# Shaping a helical minibinder against Enhancer of yellow 2

A lone tryptophan, the only one in the target, sat in the binding site amid aliphatic side chains and arginines. The target was the Enhancer of yellow 2 transcription factor from Scarabaeidae, and the binder was an 88-residue minibinder that engaged it with two helices.

Target sequence: MTLDFKEEKVNIYLESNNALERVSELVQTRLVDCGWRDQVRLACRKAITENGNKIPTVDELVTKITPKARSMVPDPVKRELLHELEMVLVNVDKASYNKT

Starting binder: MSEEERRRRRREALEAVRRWAEELARRGKRDVLEKIVEIARARREGGESSEEEREALEELLDMFMERAGIAPSIGEVIAELLEAAEEA

Folding the sequences together gives this model.
């Protein structure tokens, strides 16, 4: 009885993690196909060059580039991703509901 | 000092950037997973309006894009740029 609750939580996490991996792969594919990754590469190259002799840390570059990168994501990609995330959430709800 | 020492230091820096990018991706996915569980728990407890559910899903999308999508992709791009510079 008690062991079943712990196993349910572990199974929910494993299934959700696997689903997130697939969503992450989908997002990566969409961002490459629409030219987003190439635009990010250009922005990173400019940011590194603008710092002269000092190479920024990864955290500094990510912080600086993220707002631009976020604005470049097309709405259709966001809508597709939203749908996929909702599907992951439904699977979590289904797993928890069935194990009551 | 030597050319070989500078090449070694750059290789170590590249590996450090790659480790940072991998950690960023892992933490980002962890954060998103925790948010999913939080949202699922709130919906199971009931009482949320359709608007509150929509807002929570939009927050999840924003978190995923920033922490599991965009930031790790930027880290990977940075590693690629550093690797390309070493080849030149």
């Amino acid at each position: 009885m008690t062991l079943d609750f712990k196993e349910e939580k572990v199974n929910i996490y494993l299934e959700s993690n696997n689903a997130l991996e697939r969503v992450s792969e989908l997002v990566q594919t969409r961002l490459v196909d629409c030219g987003w990754r190439d635009q990010v590469r250009l922005a990173c190259r400019k940011a590194i060059t603008e710092n002269g002799n000092k190479i920024p840390t990864v955290d500094e570059l990510v912080t600086k580039i993220t707002p631009k990168a976020r604005s470049m994501v097309p709405d259709p990609v966001k809508r597709e991703l939203l749908h996929e995330l909702e599907m992951v959430l439904v699977n979590v709800d289904k797993a928890s509901y069935n194990k009551t | 000092m030597s050319e070989e020492e500078r090449r070694r230091r750059r290789r170590e820096a590249l590996e450090a950037v790659r480790r940072w990018a991998e950690e960023l991706a892992r933490r980002g996915k962890r954060d998103v997973l925790e948010k999913i569980v939080e949202i699922a728990r709130a919906r199971r407890e009931g009482g949320e309006s359709s608007e509150e559910e929509r807002e929570a899903l939009e927050e999840l999308l924003d978190m995923f894009m920033e922490r599991a999508g965009i930031a790790p992709s930027i880290g990977e791009v940075i590693a690629e740029l550093l690797e390309a510079a070493e080849e030149a």

Nothing was measured at the bench: the structures were predicted, and each effect was judged from a computed score for the interface.

## Hydrophobic contacts on both helices

The first mutant, K29P/A40L/E76K, was a poorer predicted binder than the start. Binder Lys29 and Glu76 had formed salt bridges with target Glu21 and Arg37, and both disappeared. The pose shifted, with Leu40 meeting target Leu82, Leu85 and Glu86 where alanine had touched Val92. Proline may also have strained the first helix.

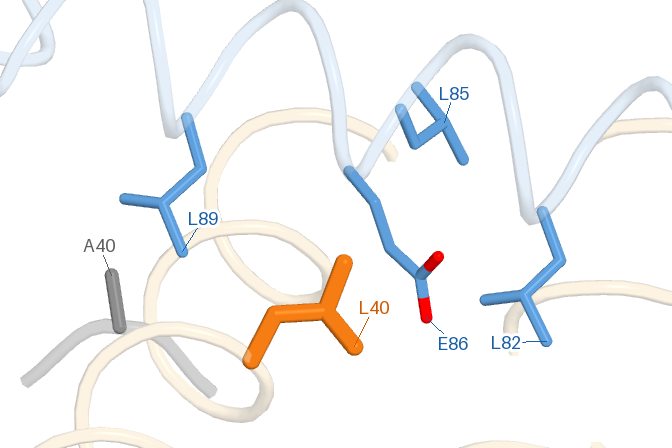
A40L beside target Leu82, Leu85 and Glu86, with the old binder laid onto the new pose (old side chain gray, new orange, target blue). The close-ups each come from a single predicted structure, whose polar contacts are dashed; the text goes by what most predictions agree on, which may be fewer bonds.

L24T/V32E/R44Y gave a large predicted loss. In the start, binder Val32 had rested against target Leu20, and Arg44 against target Ser96 and Tyr97. The mutant could not be placed reliably, so a penalty for putting charge beside leucine was only a guess.

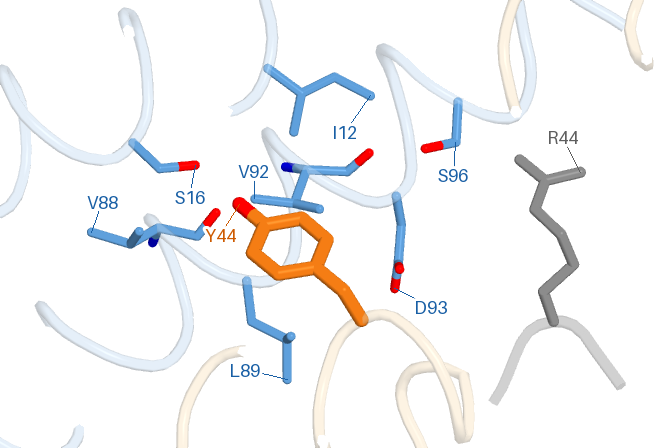
R44Y laid onto the earlier pose, near target Val92, Asp93 and Ser96.

The calculation strongly disfavored L57E/L60S. The two binder leucines had covered target Leu82, Leu85 and Glu86. No trustworthy pose emerged, but polar replacements plausibly suited this largely greasy patch poorly.

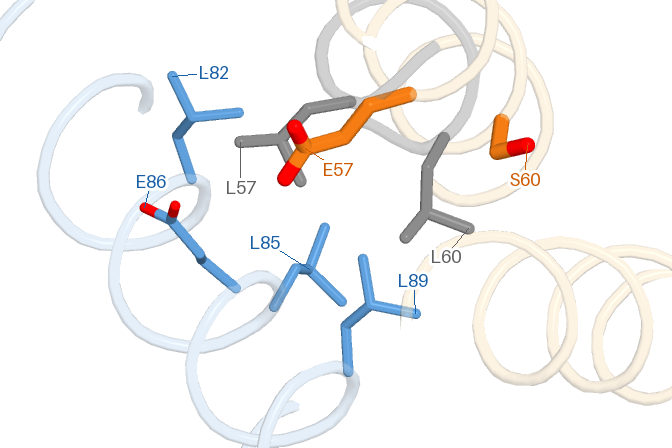
L57E/L60S laid onto the earlier pose, near target Leu82, Leu85 and Glu86.

## Around the target's tryptophan

S73I was predicted to bind more tightly and became the current lead. Serine had hydrogen-bonded to target Gln28 and touched Trp36. Isoleucine gave up that bond but nestled against target Gln28, Leu31, Trp36 and Arg37, suggesting that nonpolar coverage was worth more here. The first helix also picked up contacts with target Phe5 and Glu7.

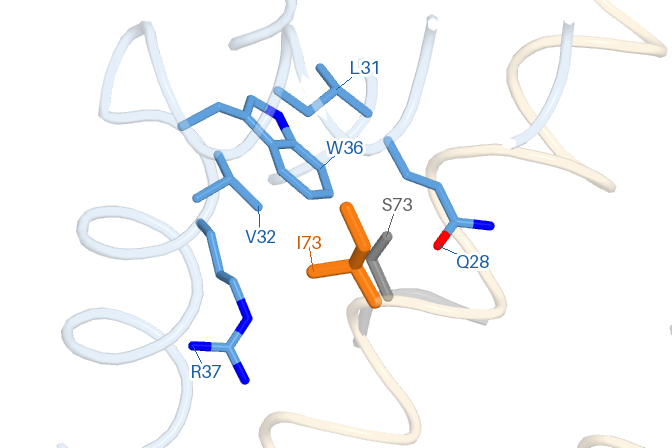
S73I among target Gln28, Leu31, Trp36 and Arg37.

L33R/I70W scored about level with the current lead and was not kept. Binder Trp70 retained isoleucine's contacts with target Trp36, Arg70 and Val73 and added Ala69. Binder Arg33 still touched target Leu14, though no longer Asn11.

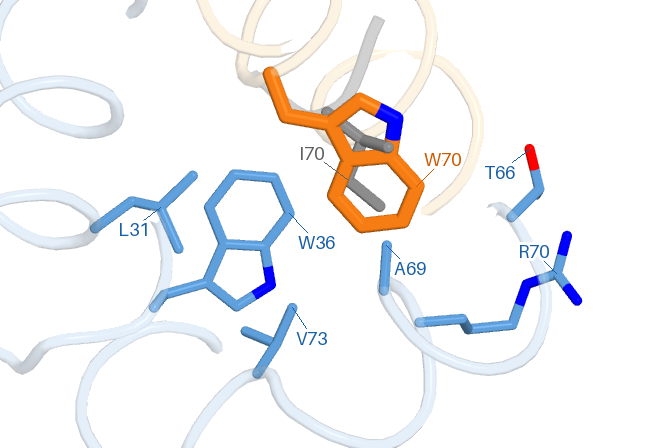
I70W beside target Trp36, Ala69, Arg70 and Val73.

## Along the target's terminal helices

A40I/R44Y/L57E was inferior by the score. Binder Ile40 reached more of the target, but Tyr44 traded arginine's salt bridge with target Asp93 for contacts with Leu3 and Phe5. Binder Glu57 landed near the like-charged target Glu86. Either electrostatic change could have contributed.

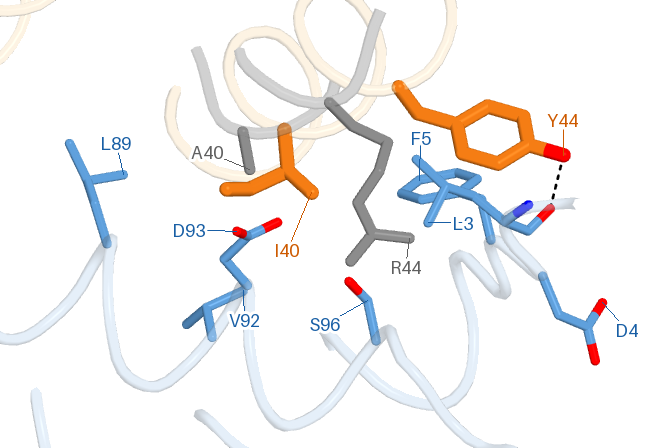
R44Y and A40I near target Leu3, Phe5, Val92 and Asp93.

R43L/L57A was predicted to bind far more weakly. Binder Arg43 had paired with target Glu86, whereas leucine found no lasting partner. Ala57 touched target Leu85 and Glu86 instead of Leu82, and first-helix contacts with target Phe5 were lost.

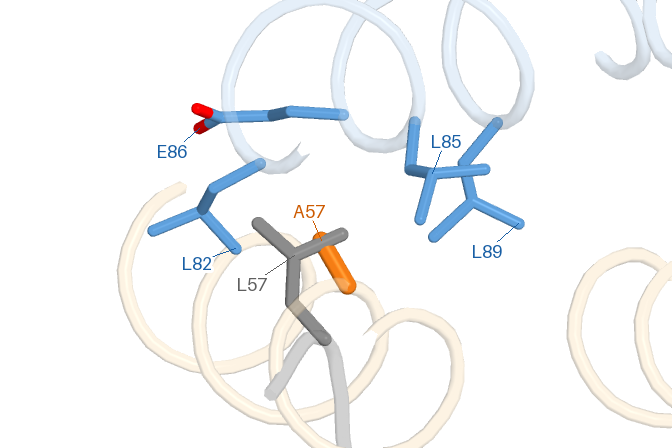
L57A facing target Leu82, Leu85 and Glu86.

On its own, I36M produced a predicted loss. Methionine kept target Leu20 but exchanged Val92 for Val88 and Leu89, while binder Val37 and Ala40 came away from target Phe5. The shorter, branched isoleucine may have seated the helix better.

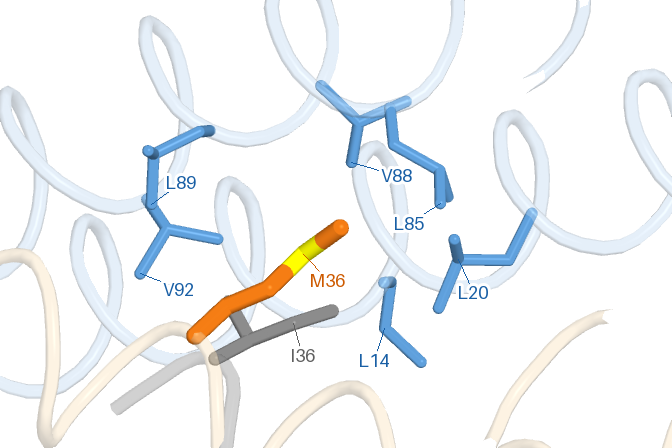
I36M among target Leu20, Val88, Leu89 and Val92.

I39N/E66H made a much poorer predicted binder. Asn39 lost isoleucine's contact with target Leu89, and His66 offered target Arg70 a hydrogen bond in place of a salt bridge. The binder shifted, pulling its Val32 and Ile36 off target Leu20.

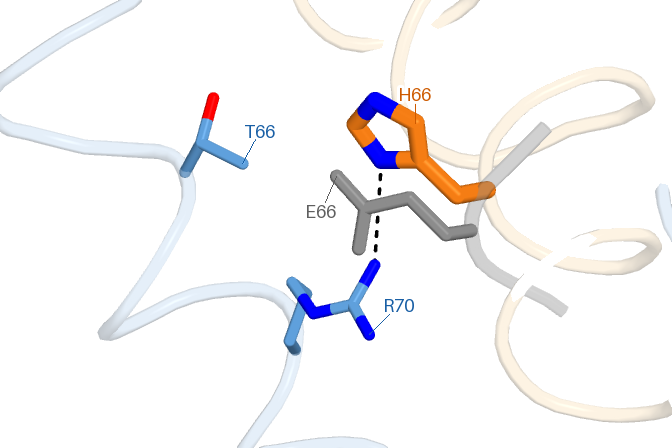
E66H near target Thr66 and Arg70.

V37D was disfavored by the calculation. Valine had lain against target Phe5 and Glu7, and aspartate held neither. A carboxylate was probably a poor neighbor for an aromatic ring and another acid.

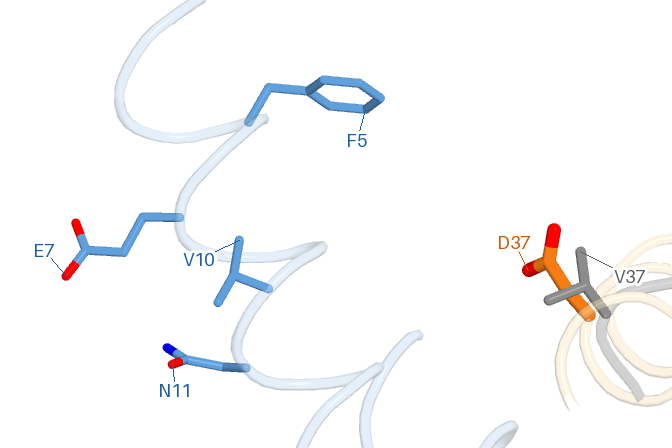
V37D near target Phe5, Glu7 and Val10.

A40L/L61R brought a predicted gain and joined S73I in the current lead. Where alanine had touched only target Phe5, Leu40 reached target Ile12, Leu89, Val92 and Asp93. Binder Arg61 let go of target Leu85 but stayed against Lys78, Leu81 and Leu82, presumably through its aliphatic stem. Neither mutation was tested alone, and A40L had earlier featured in a loss, with different partners and a shifted pose.

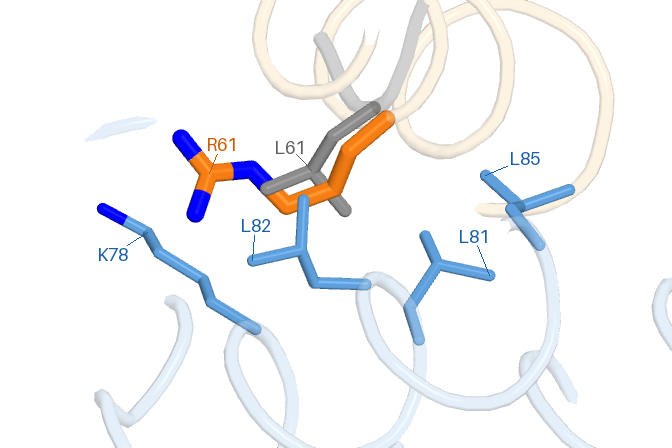
L61R beside target Lys78, Leu81, Leu82 and Leu85.

With V37Y/R44N, predicted binding was essentially unchanged, and the current lead stood. Tyr37 kept valine's contacts with target Lys9 and Ile12. Asn44 gave up salt bridges to target Glu8 and Asp93 but hydrogen-bonded to Asp93 and Lys99, which may have compensated.

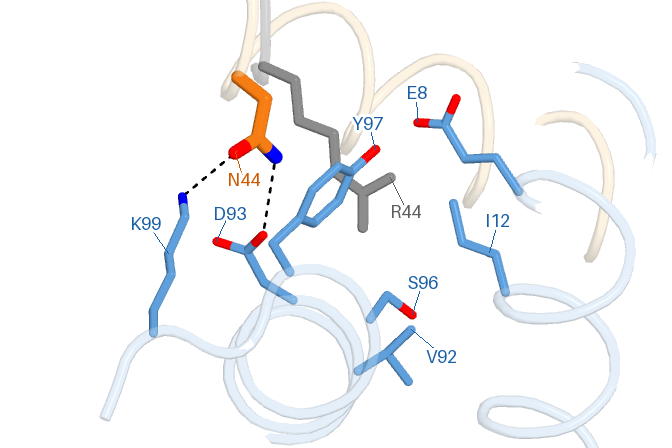
R44N near target Glu8, Asp93, Tyr97 and Lys99.

R43H/R61F was far inferior by the score. His43 lost the salt bridge to target Glu86, while Phe61 kept target Lys78 and Leu82 but not Leu81, and the pose moved. A second large loss on replacing binder Arg43 suggested that its charge pair mattered, though another mutation accompanied it each time.

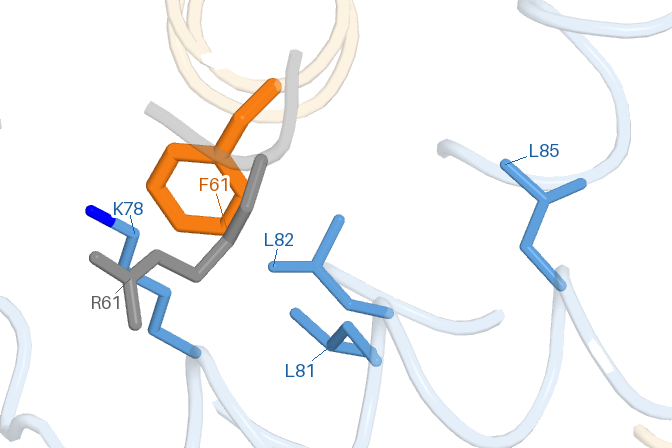
R61F beside target Lys78, Leu81 and Leu82.

W20R/V32Y/F64W made no clear difference to the score and was set aside. Binder Arg20 lost tryptophan's contacts with target Val58 and Val62, and Tyr32 only grazed target Leu20. Trp64 stayed on target Leu20, Val23 and Leu85 and hydrogen-bonded to Ser24, possibly offsetting those losses.

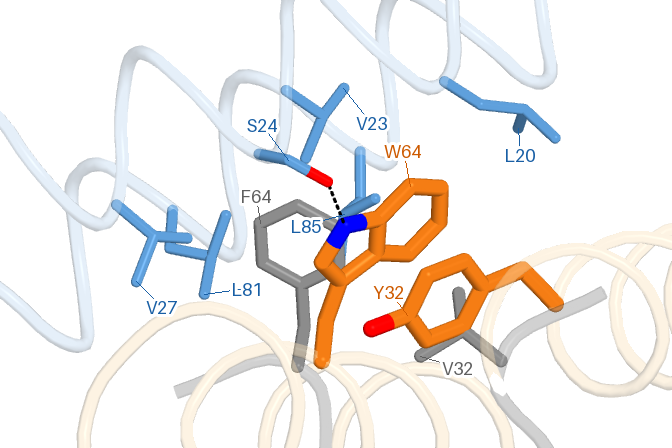
F64W and V32Y near target Leu20, Val23, Ser24 and Leu85.

## The target's arginines and their surroundings

The calculation favored R10I/M65L/I70E, and all three mutations entered the current lead. Binder Ile10 reached target Ile55, where arginine had made no consistent contact. Leu65 kept methionine's contacts with target Val73 and Leu81, exchanging Leu31 and Lys78 for Arg70. Binder Glu70 still lay against target Trp36 and formed a salt bridge with Arg70, as binder Glu66 lost its own. Added packing and a better-placed charge were both plausible causes.

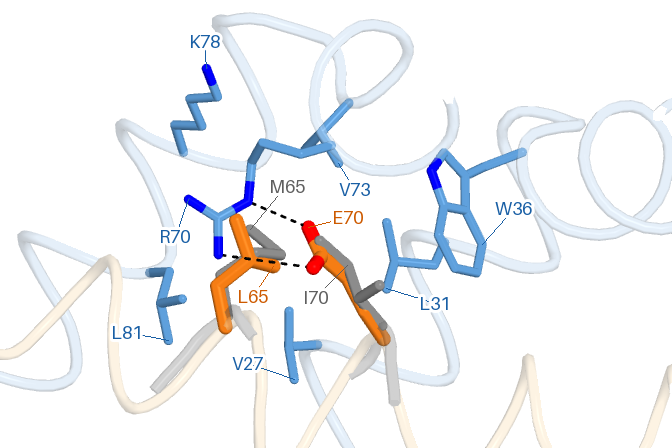
M65L and I70E among target Trp36, Arg70, Val73 and Leu81.

A84E was neutral by the score and was not carried forward. Alanine had made no regular contact, whereas glutamate paired with target Arg41. That arginine already had binder Glu80 as a partner, so another salt bridge may have added little.

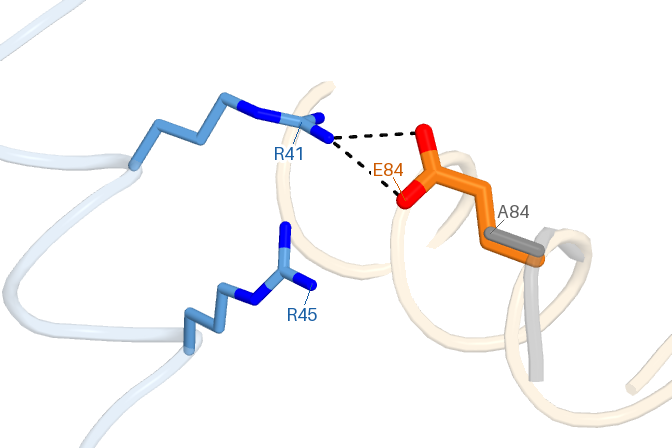
A84E near target Arg41 and Arg45.

R61L/E70I, which restored two starting residues, was predicted to bind more weakly. Leu61 touched target Leu85 instead of Lys78, and Ile70 regained target Val73 but lost the salt bridge to Arg70, although binder Glu66 resumed that pairing. At least one of the two charged residues therefore seemed useful in this background.

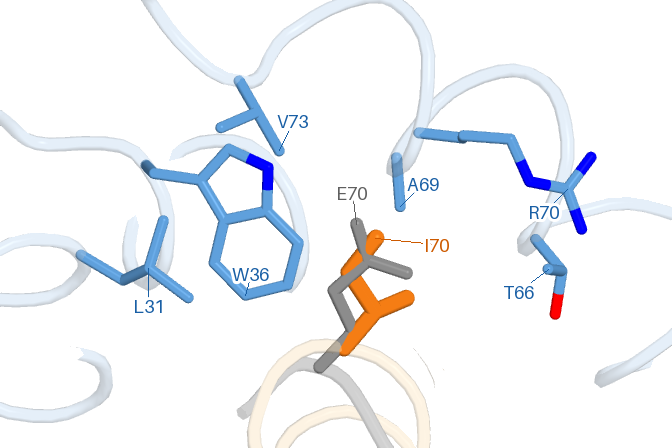
E70I beside target Trp36, Arg70 and Val73.

## The whole interface

The best design was R10I/A40L/L61R/M65L/I70E/S73I. It was a far better predicted binder than the start, with a confidently modelled interface.

Final binder: MSEEERRRRIREALEAVRRWAEELARRGKRDVLEKIVEILRARREGGESSEEEREALEELRDMFLERAGEAPIIGEVIAELLEAAEEA

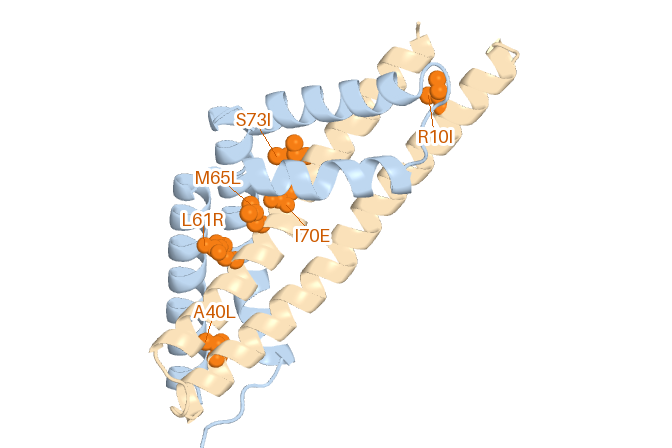
The final complex, with the target pale blue, the binder pale orange and the side chains that differ from the start as orange spheres.

The predictions favored a broad hydrophobic face with a few well-placed charges. The clearest preference was for isoleucine over serine at binder position 73, against target Leu31 and Trp36. Single mutations also supported the branched, nonpolar Ile36 and Val37 on the binder. Binder Ile39, Leu40, Leu57, Leu60, Phe64 and Leu65 covered the target's leucine-rich C-terminal helix, while binder Ile74, Val77, Ile78 and Leu81, never varied, lined its middle helices.

On the weaker evidence of combined mutations, the predictions favored binder Arg43 opposite target Glu86, Glu70 opposite target Arg70, and Arg61 along target Leu81 and Leu82. At binder position 44, they accepted arginine or asparagine, both able to bond with target Asp93.

The changes to avoid, by the calculation, were methionine at binder position 36 and aspartate at 37, and less certainly replacing Arg43 or Leu57, putting tyrosine at 44, or making 39 or 60 polar. An extra salt bridge at the edge, from position 84, brought no predicted gain.